Recognition of elongation factor 1-beta by a helical minibinder

The surface covered by the binder was a patch of strands and loops on elongation factor 1-beta from a Heimdallarchaeota archaeon. It offered a pair of neighboring phenylalanines in one stretch, and acidic side chains and accessible backbone groups in another. The binder was a helical protein of 89 residues. All structures and outcomes here were computed, so any change in binding is a prediction and not a measurement.

Target sequence: MSNVLSILKVIPTSPEANREELLAKAKGELSEGLEIEILKYEEEPLFFGLVAMKLFVKTVDSDEGSEVLQTFEQRLIDVEEIDNCEVELQTIIDY

Starting binder sequence: QSSSRFYDILRFIANIYRLFIEELAGGSPEEQKERIIDEYEREFSKIKDPREKRRLEVFFENVLRYFDENLDEFLEELERFGLFAARLQ

In silico complex, binder last:
Amino acid sequence: MSNVLSILKVIPTSPEANREELLAKAKGELSEGLEIEILKYEEEPLFFGLVAMKLFVKTVDSDEGSEVLQTFEQRLIDVEEIDNCEVELQTIIDY
Amino acid sequence: QSSSRFYDILRFIANIYRLFIEELAGGSPEEQKERIIDEYEREFSKIKDPREKRRLEVFFENVLRYFDENLDEFLEELERFGLFAARLQ
């Protein structure tokens, strides 16, 4: 079974954003009903205390998996405390 | 993809970056701080949404804190912005 690994770069609105709470939201309500798994989480300092959240997510390598990822991205960008969500990298994985 | 909620912050910092890094900002620390405040006020006046105004205000206070506490660190953060902005190209 082939899957797609996507690295989503999520930028909160401010240095004061609660990234732990945002991550919990991403793992919970934002992924609800979606066939998606967050494999890894990393933080990337940007400038003046602003920190990007890097979500390593797995979806099925199919049209349905692509739609799941699109939905998840839209849910992220719709969060008031999130200013930007972009796919930084995508690759096919066998796990 | 439009990052409208982040765009006001990016414009503000880009203006500061130009003043300090590209234009070799001069003057006393007081004059430099006044330029930062002027750029903030210019961007702040363009925003209609109260939430966006508050976000820029919070970020501005953070930028001023860096400037007041350590000018070298402030400049290092501007350089980090420059690297970030280059990747958006």

In the starting model, the binder's third and fourth helices gathered around target F47 and F48, while its N-terminal loop and third helix reached target E80 and D83. Each step made several substitutions in the binder and was compared with the working design, the best found up to that point.

The first step, Q1N/R5K/R80N, was predicted to be tolerated, with no clear gain or loss. In the N-terminal loop, R5 had hydrogen-bonded to the backbone of target I77, E80 and I82. Lysine, also a positively charged donor, did much the same with target V79, E80 and I82. Position 1 made no lasting contact either way, and N80 in helix 4 rested against target F47, which the arginine had only grazed. The starting sequence remained the working design.

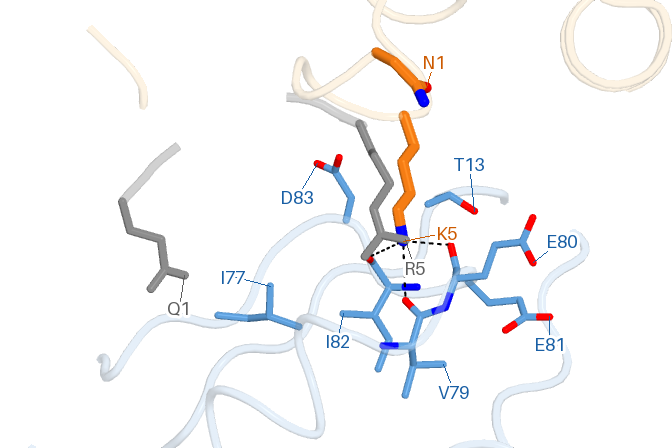
R5K and Q1N near target T13, V79, E80, I82 and D83, with old side chains in gray, new ones in orange and target residues in blue. These views use one predicted model apiece and draw its polar contacts as dashes; the text counts only contacts that most of the models share.

R5E/R55H/R80Y was predicted to be severely damaging and was set aside. No reliable binding arrangement emerged, so only the old contacts offer clues. Glutamate at position 5 could not replace arginine as a donor to the target's backbone, and a shorter, largely neutral histidine in helix 3 would struggle to keep the salt bridge from R55 to target D83.

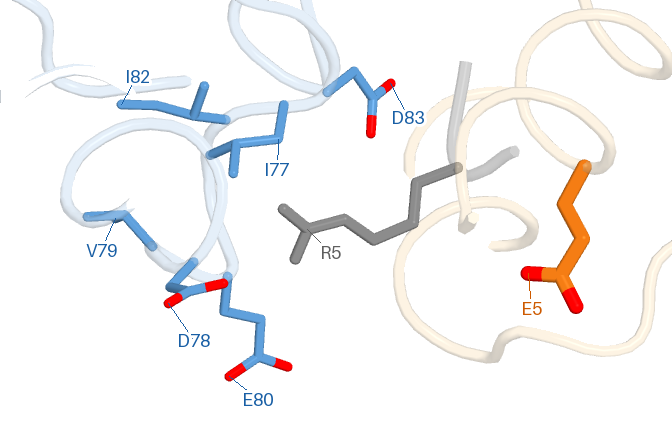
R5E overlaid on the working design's pose, near target I77, E80, I82 and D83.

For S3Q/F6Y/E77R, the prediction was heavy damage, and the binder could not be placed with confidence. S3 had been peripheral, but F6 had lain against target I11, L50 and D83, and E77 in helix 4 had hydrogen-bonded to the backbone of target F48. An added hydroxyl among nonpolar neighbors or the charge reversal could have been responsible. None of the substitutions was kept.

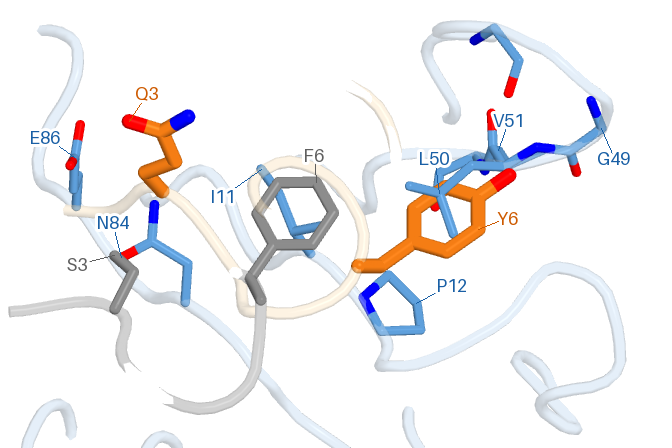
F6Y and S3Q overlaid on the working design's pose, near target I11, F47, L50 and N84.

R5D/R51A/F81R was also predicted to be very damaging, leaving the binder's position uncertain, and was dropped. It put an acid beside the target's acidic stretch, removed the salt bridge from R51 in helix 3 to target E80, and replaced a helix 4 ring that met target F47 with a charged side chain. Any of these could have been costly.

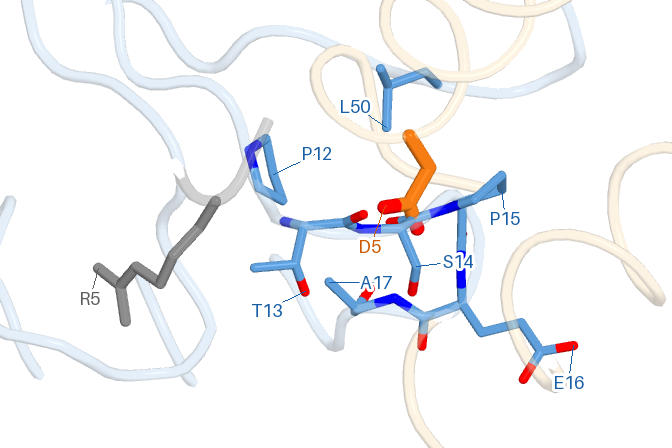
R5D overlaid on the working design's pose, near target T13, S14, P15 and E16.

The combination L10I/E77P/R87E was predicted to be strongly damaging and was not retained. No dependable model of the complex resulted. L10 in helix 1 had only brushed target F47. Proline might have distorted helix 4 where it met target F48, while glutamate at position 87 would turn a salt bridge with target E44 into a repulsion, though it might suit nearby target K9.

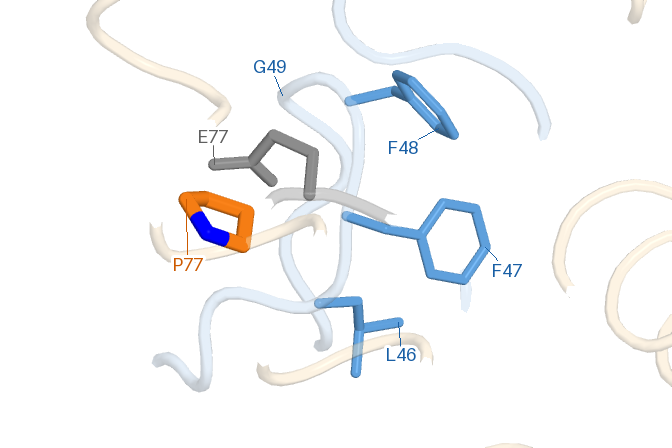
E77P beside target L46, F47, F48 and G49.

R5H/F59M/F81V was predicted to be damaging, and the working design stood. H5 kept a contact with target D83 but none of the arginine's backbone hydrogen bonds. In helix 3, M59 reached target P15 and F47 but no longer F48. V81 touched both target phenylalanines, and binder F6 and L10 gained contact with target F47. These nonpolar gains seemingly did not offset the losses, most conspicuously at position 5.

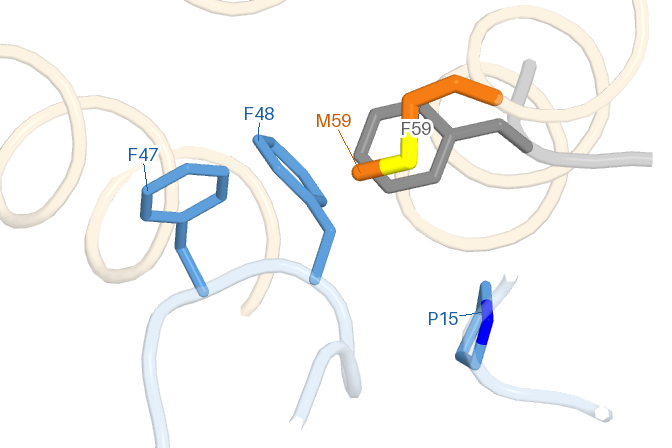
F59M beside target P15, F47 and F48.

With R5K/F6L/N15R, the prediction was highly advantageous, and the variant became the working design. K5 hydrogen-bonded to the backbone of target V79, E80 and I82. L6 lay against target T13 and D83, giving up the phenylalanine's contacts with target I11 and L50. The backbone of both new residues now hydrogen-bonded to target D83, as did binder S4. Binder R55 formed a salt bridge with target E80, while binder Y66 lost its hydrogen bond to target G49.

Position 15, in helix 1, stayed clear of the target. Since R5K had brought no evident gain in the first step, the smaller leucine may have let the loop settle around target D83, although its effect was not isolated.

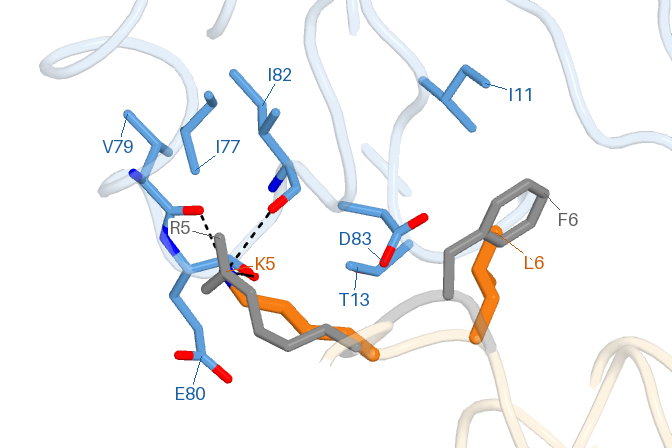
R5K and F6L near target I11, T13, V79, E80, I82 and D83.

R54V/V58F/R87Y was predicted to be damaging and was not adopted. Valine abolished the salt bridge from R54 in helix 3 to target E16. One turn along, V58 had touched target P15 and E16, whereas the bulkier phenylalanine touched only E16. Y87 made no lasting contact, and relieving the like-charge pairing of R87 with target K9 was apparently too little compensation.

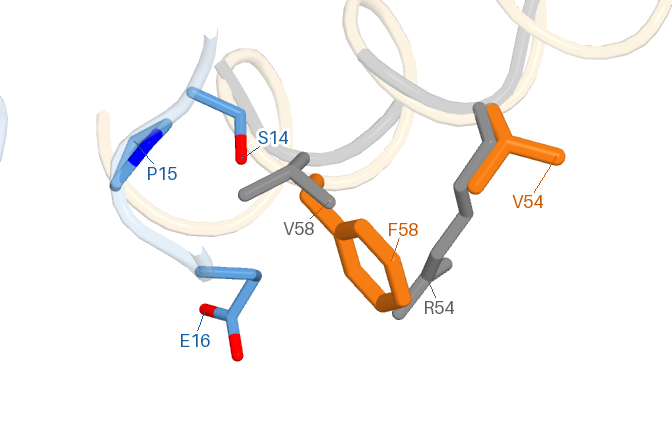
V58F and R54V beside target S14, P15 and E16.

Severe damage was predicted for R54W/F59I/R80I, which yielded no trustworthy arrangement and was discarded. Tryptophan could not keep the salt bridge to target E16, nor could isoleucine keep the hydrogen bonds that R80 by then made to the backbone of target P45 and L46. The branched I59 may also have fitted poorly among target P15, F47 and F48.

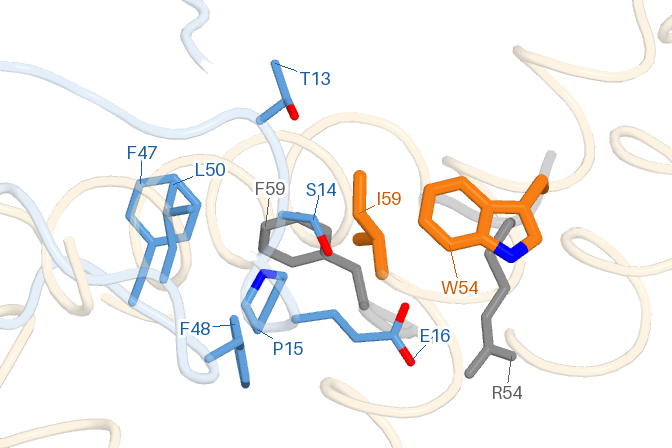
F59I and R54W overlaid on the working design's pose, near target P15, E16, F47 and F48.

L6F/L10R/R55M/V63G was predicted to be deeply damaging and was left behind. With the binder's placement unresolved, the causes can only be inferred. The step restored the ring at position 6, brought a charge near target F47 and removed the salt bridge from R55 to target E80. Glycine also took away a contact with target F48 and could have destabilized helix 3.

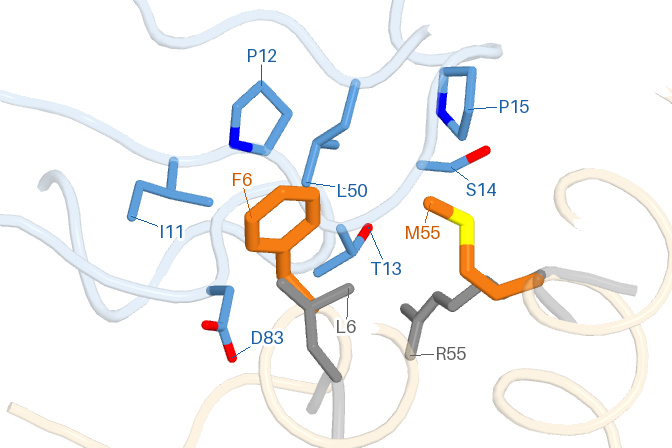
L6F and R55M overlaid on the working design's pose, near target I11, T13, P15 and D83.

The substitutions L6M/R51Q/R54E/V58R were together predicted to be very damaging, gave no credible complex and were not kept. R51 and R54 had formed salt bridges with target E80 and E16, respectively. One became neutral and the other acidic, which plausibly spoiled the charge match. The effects of the longer side chains at positions 6 and 58 could not be separated from this.

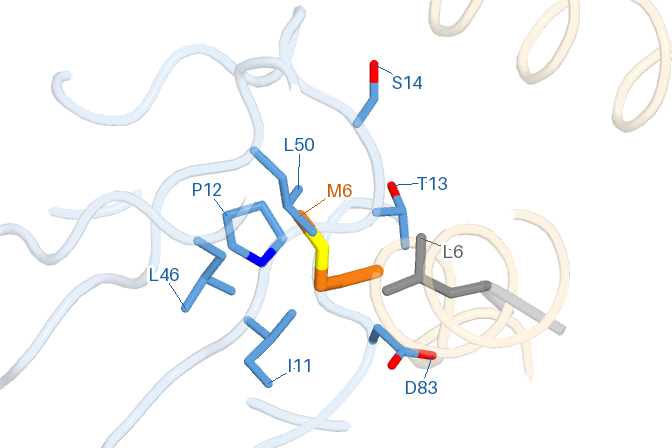
L6M overlaid on the working design's pose, near target I11, T13 and D83.

S4G/F81A/F84I/R87K was predicted to be heavily damaging, with no well-defined binding position, and the working design was unchanged. Glycine lacked the hydroxyl that S4 could offer target D83. In helix 4, F81 had met target F47, and F84 had met target I11, L46 and F47, so shrinking both probably left this nonpolar area poorly covered. K87 preserved the positive charge.

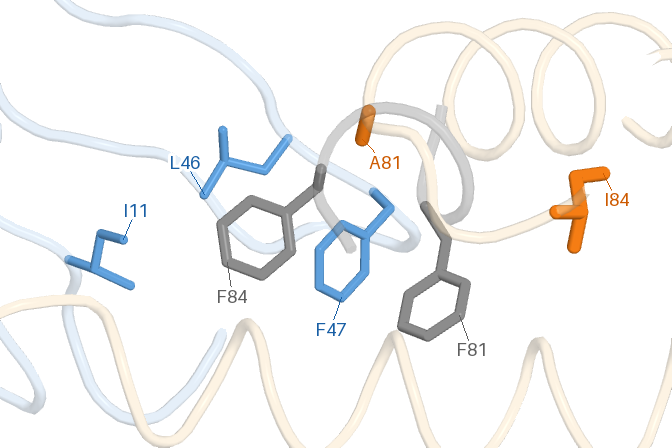
F84I and F81A overlaid on the working design's pose, near target I11, L46 and F47.

For I9R/R80E/F81Y, the predicted effect was severely damaging, and the variant was dropped. R9 in helix 1 formed a salt bridge with target D83, and Y81 kept the contact with target F47 while adding a hydrogen bond to the backbone of target L46. However, E80 in the binder lost the arginine's contacts, and the whole binder shifted. Its loop gained some contacts but lost the hydrogen bonds from S4 to target D83 and from K5 to target V79. The new interactions may have come at the expense of a better overall fit.

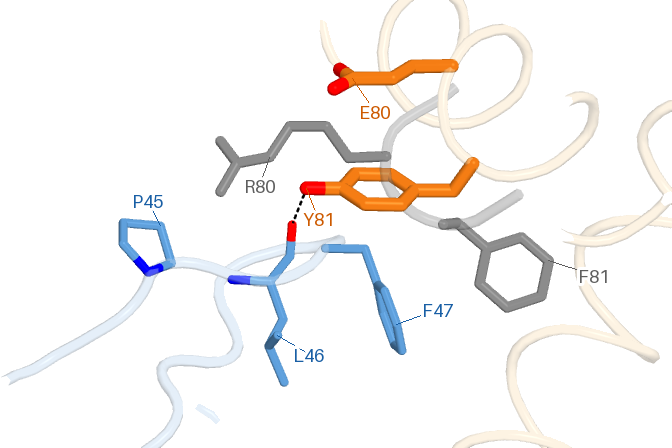
F81Y and R80E beside target P45, L46 and F47.

E77D/F84R/R87K was predicted to be strongly damaging and was not carried forward. D77 kept the hydrogen bond to the backbone of target F48, and K87 made no lasting contact. R84 formed a salt bridge with target E44 but approached the like-charged target K9, and of the ring's nonpolar partners it kept only target L46. Binder R80 also lost its hydrogen bonds, though binder Y66 regained one. Uncovering target I11 and F47 was a likely part of the cost.

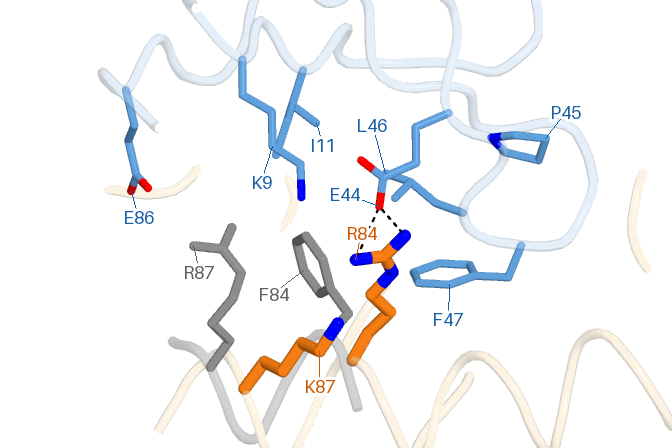
F84R and R87K near target K9, I11, E44, L46 and F47.

Y66W/F74L/L78M/R87K was predicted to be highly damaging and was set aside, as no secure placement was found. Y66 in helix 3 and F74 and L78 in helix 4 had all touched target F48. Their replacements were still hydrophobic, which suggests that shape mattered here too, although the blame could not be assigned to one position.

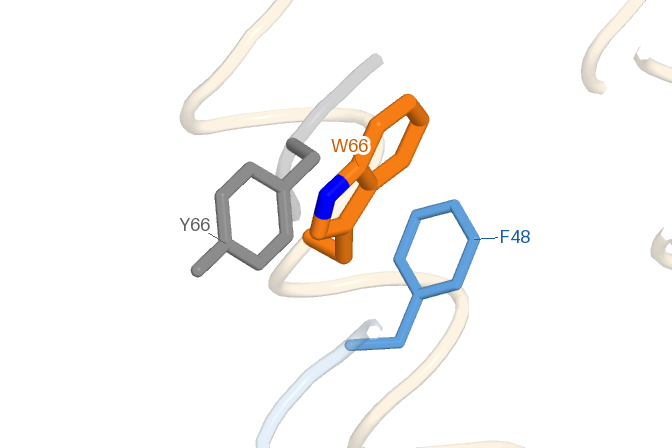
Y66W overlaid on the working design's pose, beside target F48.

Heavy damage was predicted for R55M/F59L/R80E/F81L, which left the complex ill defined and was not retained. Neither arginine's polar contacts could be reproduced by its replacement, and two rings adjoining target F47 became smaller leucines. The polar and nonpolar parts of the interface may thus have been weakened together.

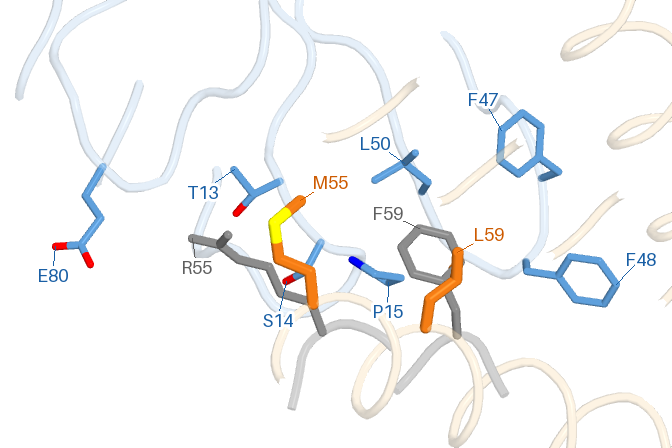
F59L and R55M near target T13, P15, F47, F48 and E80.

L10Y/F59M/Y66I was predicted to be advantageous and became the working design. Y10 lay against target F47, which leucine had scarcely reached. M59 kept the contacts with target P15, F47 and F48, and I66 kept that with target F48. Binder R51 gained close contact with target E80 and binder R87 no longer sat near target K9, while binder R80 lost its hydrogen bond to target L46. Better coverage of target F47 may have helped. F59M had also appeared in a set predicted to be damaging, so its own contribution remained uncertain.

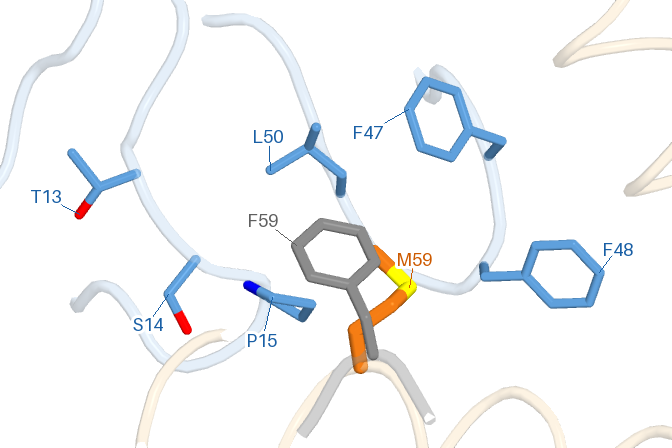
F59M near target T13, P15, F47, F48 and L50.

Y10Q/F74T/F84L was predicted to be severely damaging and was discarded. The binder could not be positioned reliably. Each substitution removed an aromatic ring that had met target F47 or F48, and two introduced polar groups, probably leaving too little nonpolar surface around the pair.

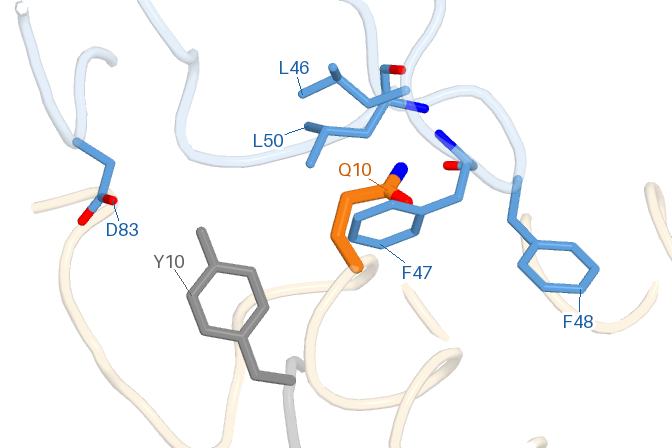
Y10Q overlaid on the working design's pose, near target L46, F47, F48 and L50.

For I13L/V58A/N62S/R80N, the prediction was advantageous, and the variant became the working design. L13 in helix 1 still met target F47 and F48. In helix 3, the smaller A58 still touched target P15 and E16, and S62 kept the hydrogen bond to the backbone of target F48. N80 gave up the arginine's contacts with target P45, binder Y10 lost contact with target F47, and binder E61 came near the like-charged target E16. The contacts did not explain the gain.

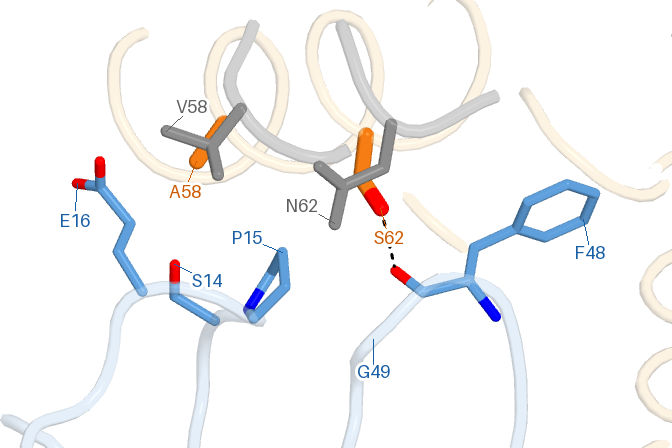
V58A and N62S near target P15, E16, F48 and G49.

This variant was the best design overall, with a confidently modelled interface and predicted binding far better than at the start. It carried R5K/F6L/L10Y/I13L/N15R/V58A/F59M/N62S/Y66I/R80N.

Final binder sequence: QSSSKLYDIYRFLARIYRLFIEELAGGSPEEQKERIIDEYEREFSKIKDPREKRRLEAMFESVLRIFDENLDEFLEELENFGLFAARLQ

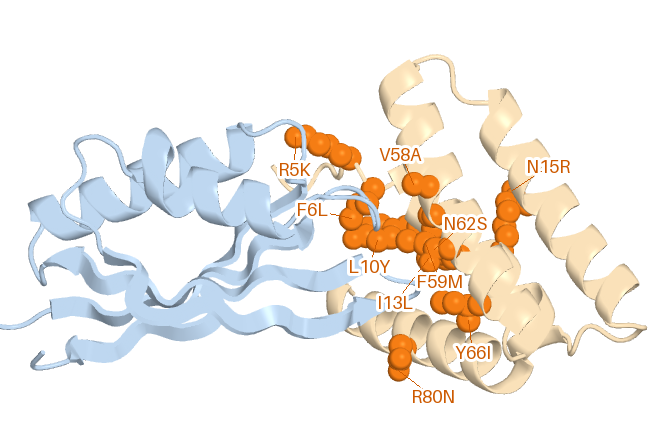
The final complex, with the target in pale blue, the binder in pale orange and side chains that differ from the start as orange spheres.

Taken together, the predictions favored a nonpolar enclosure for target F47 and F48, supplied by binder L13, M59, V63, I66, F74, L78, F81 and F84. Aliphatic side chains served at positions 59 and 66, whereas every step that replaced F74, F81 or F84 was predicted to be damaging. Binder S62 and E77 added hydrogen bonds to the backbone of target F48, and a small residue at position 58 suited target P15 and E16.

On the acidic side, the predictions favored lysine or arginine at binder position 5, donating to the backbone around target E80 and I82, with S4 and L6 fitted against target D83. They also favored keeping binder R51 and R55 opposite target E80, and binder R54 opposite target E16. Because substitutions always came in groups, these preferences are inferences. The changes the predictions disfavored were an acid at position 5, loss of those arginines, charged or much smaller replacements for the helix 4 rings, and glycine or proline in the contacting helices.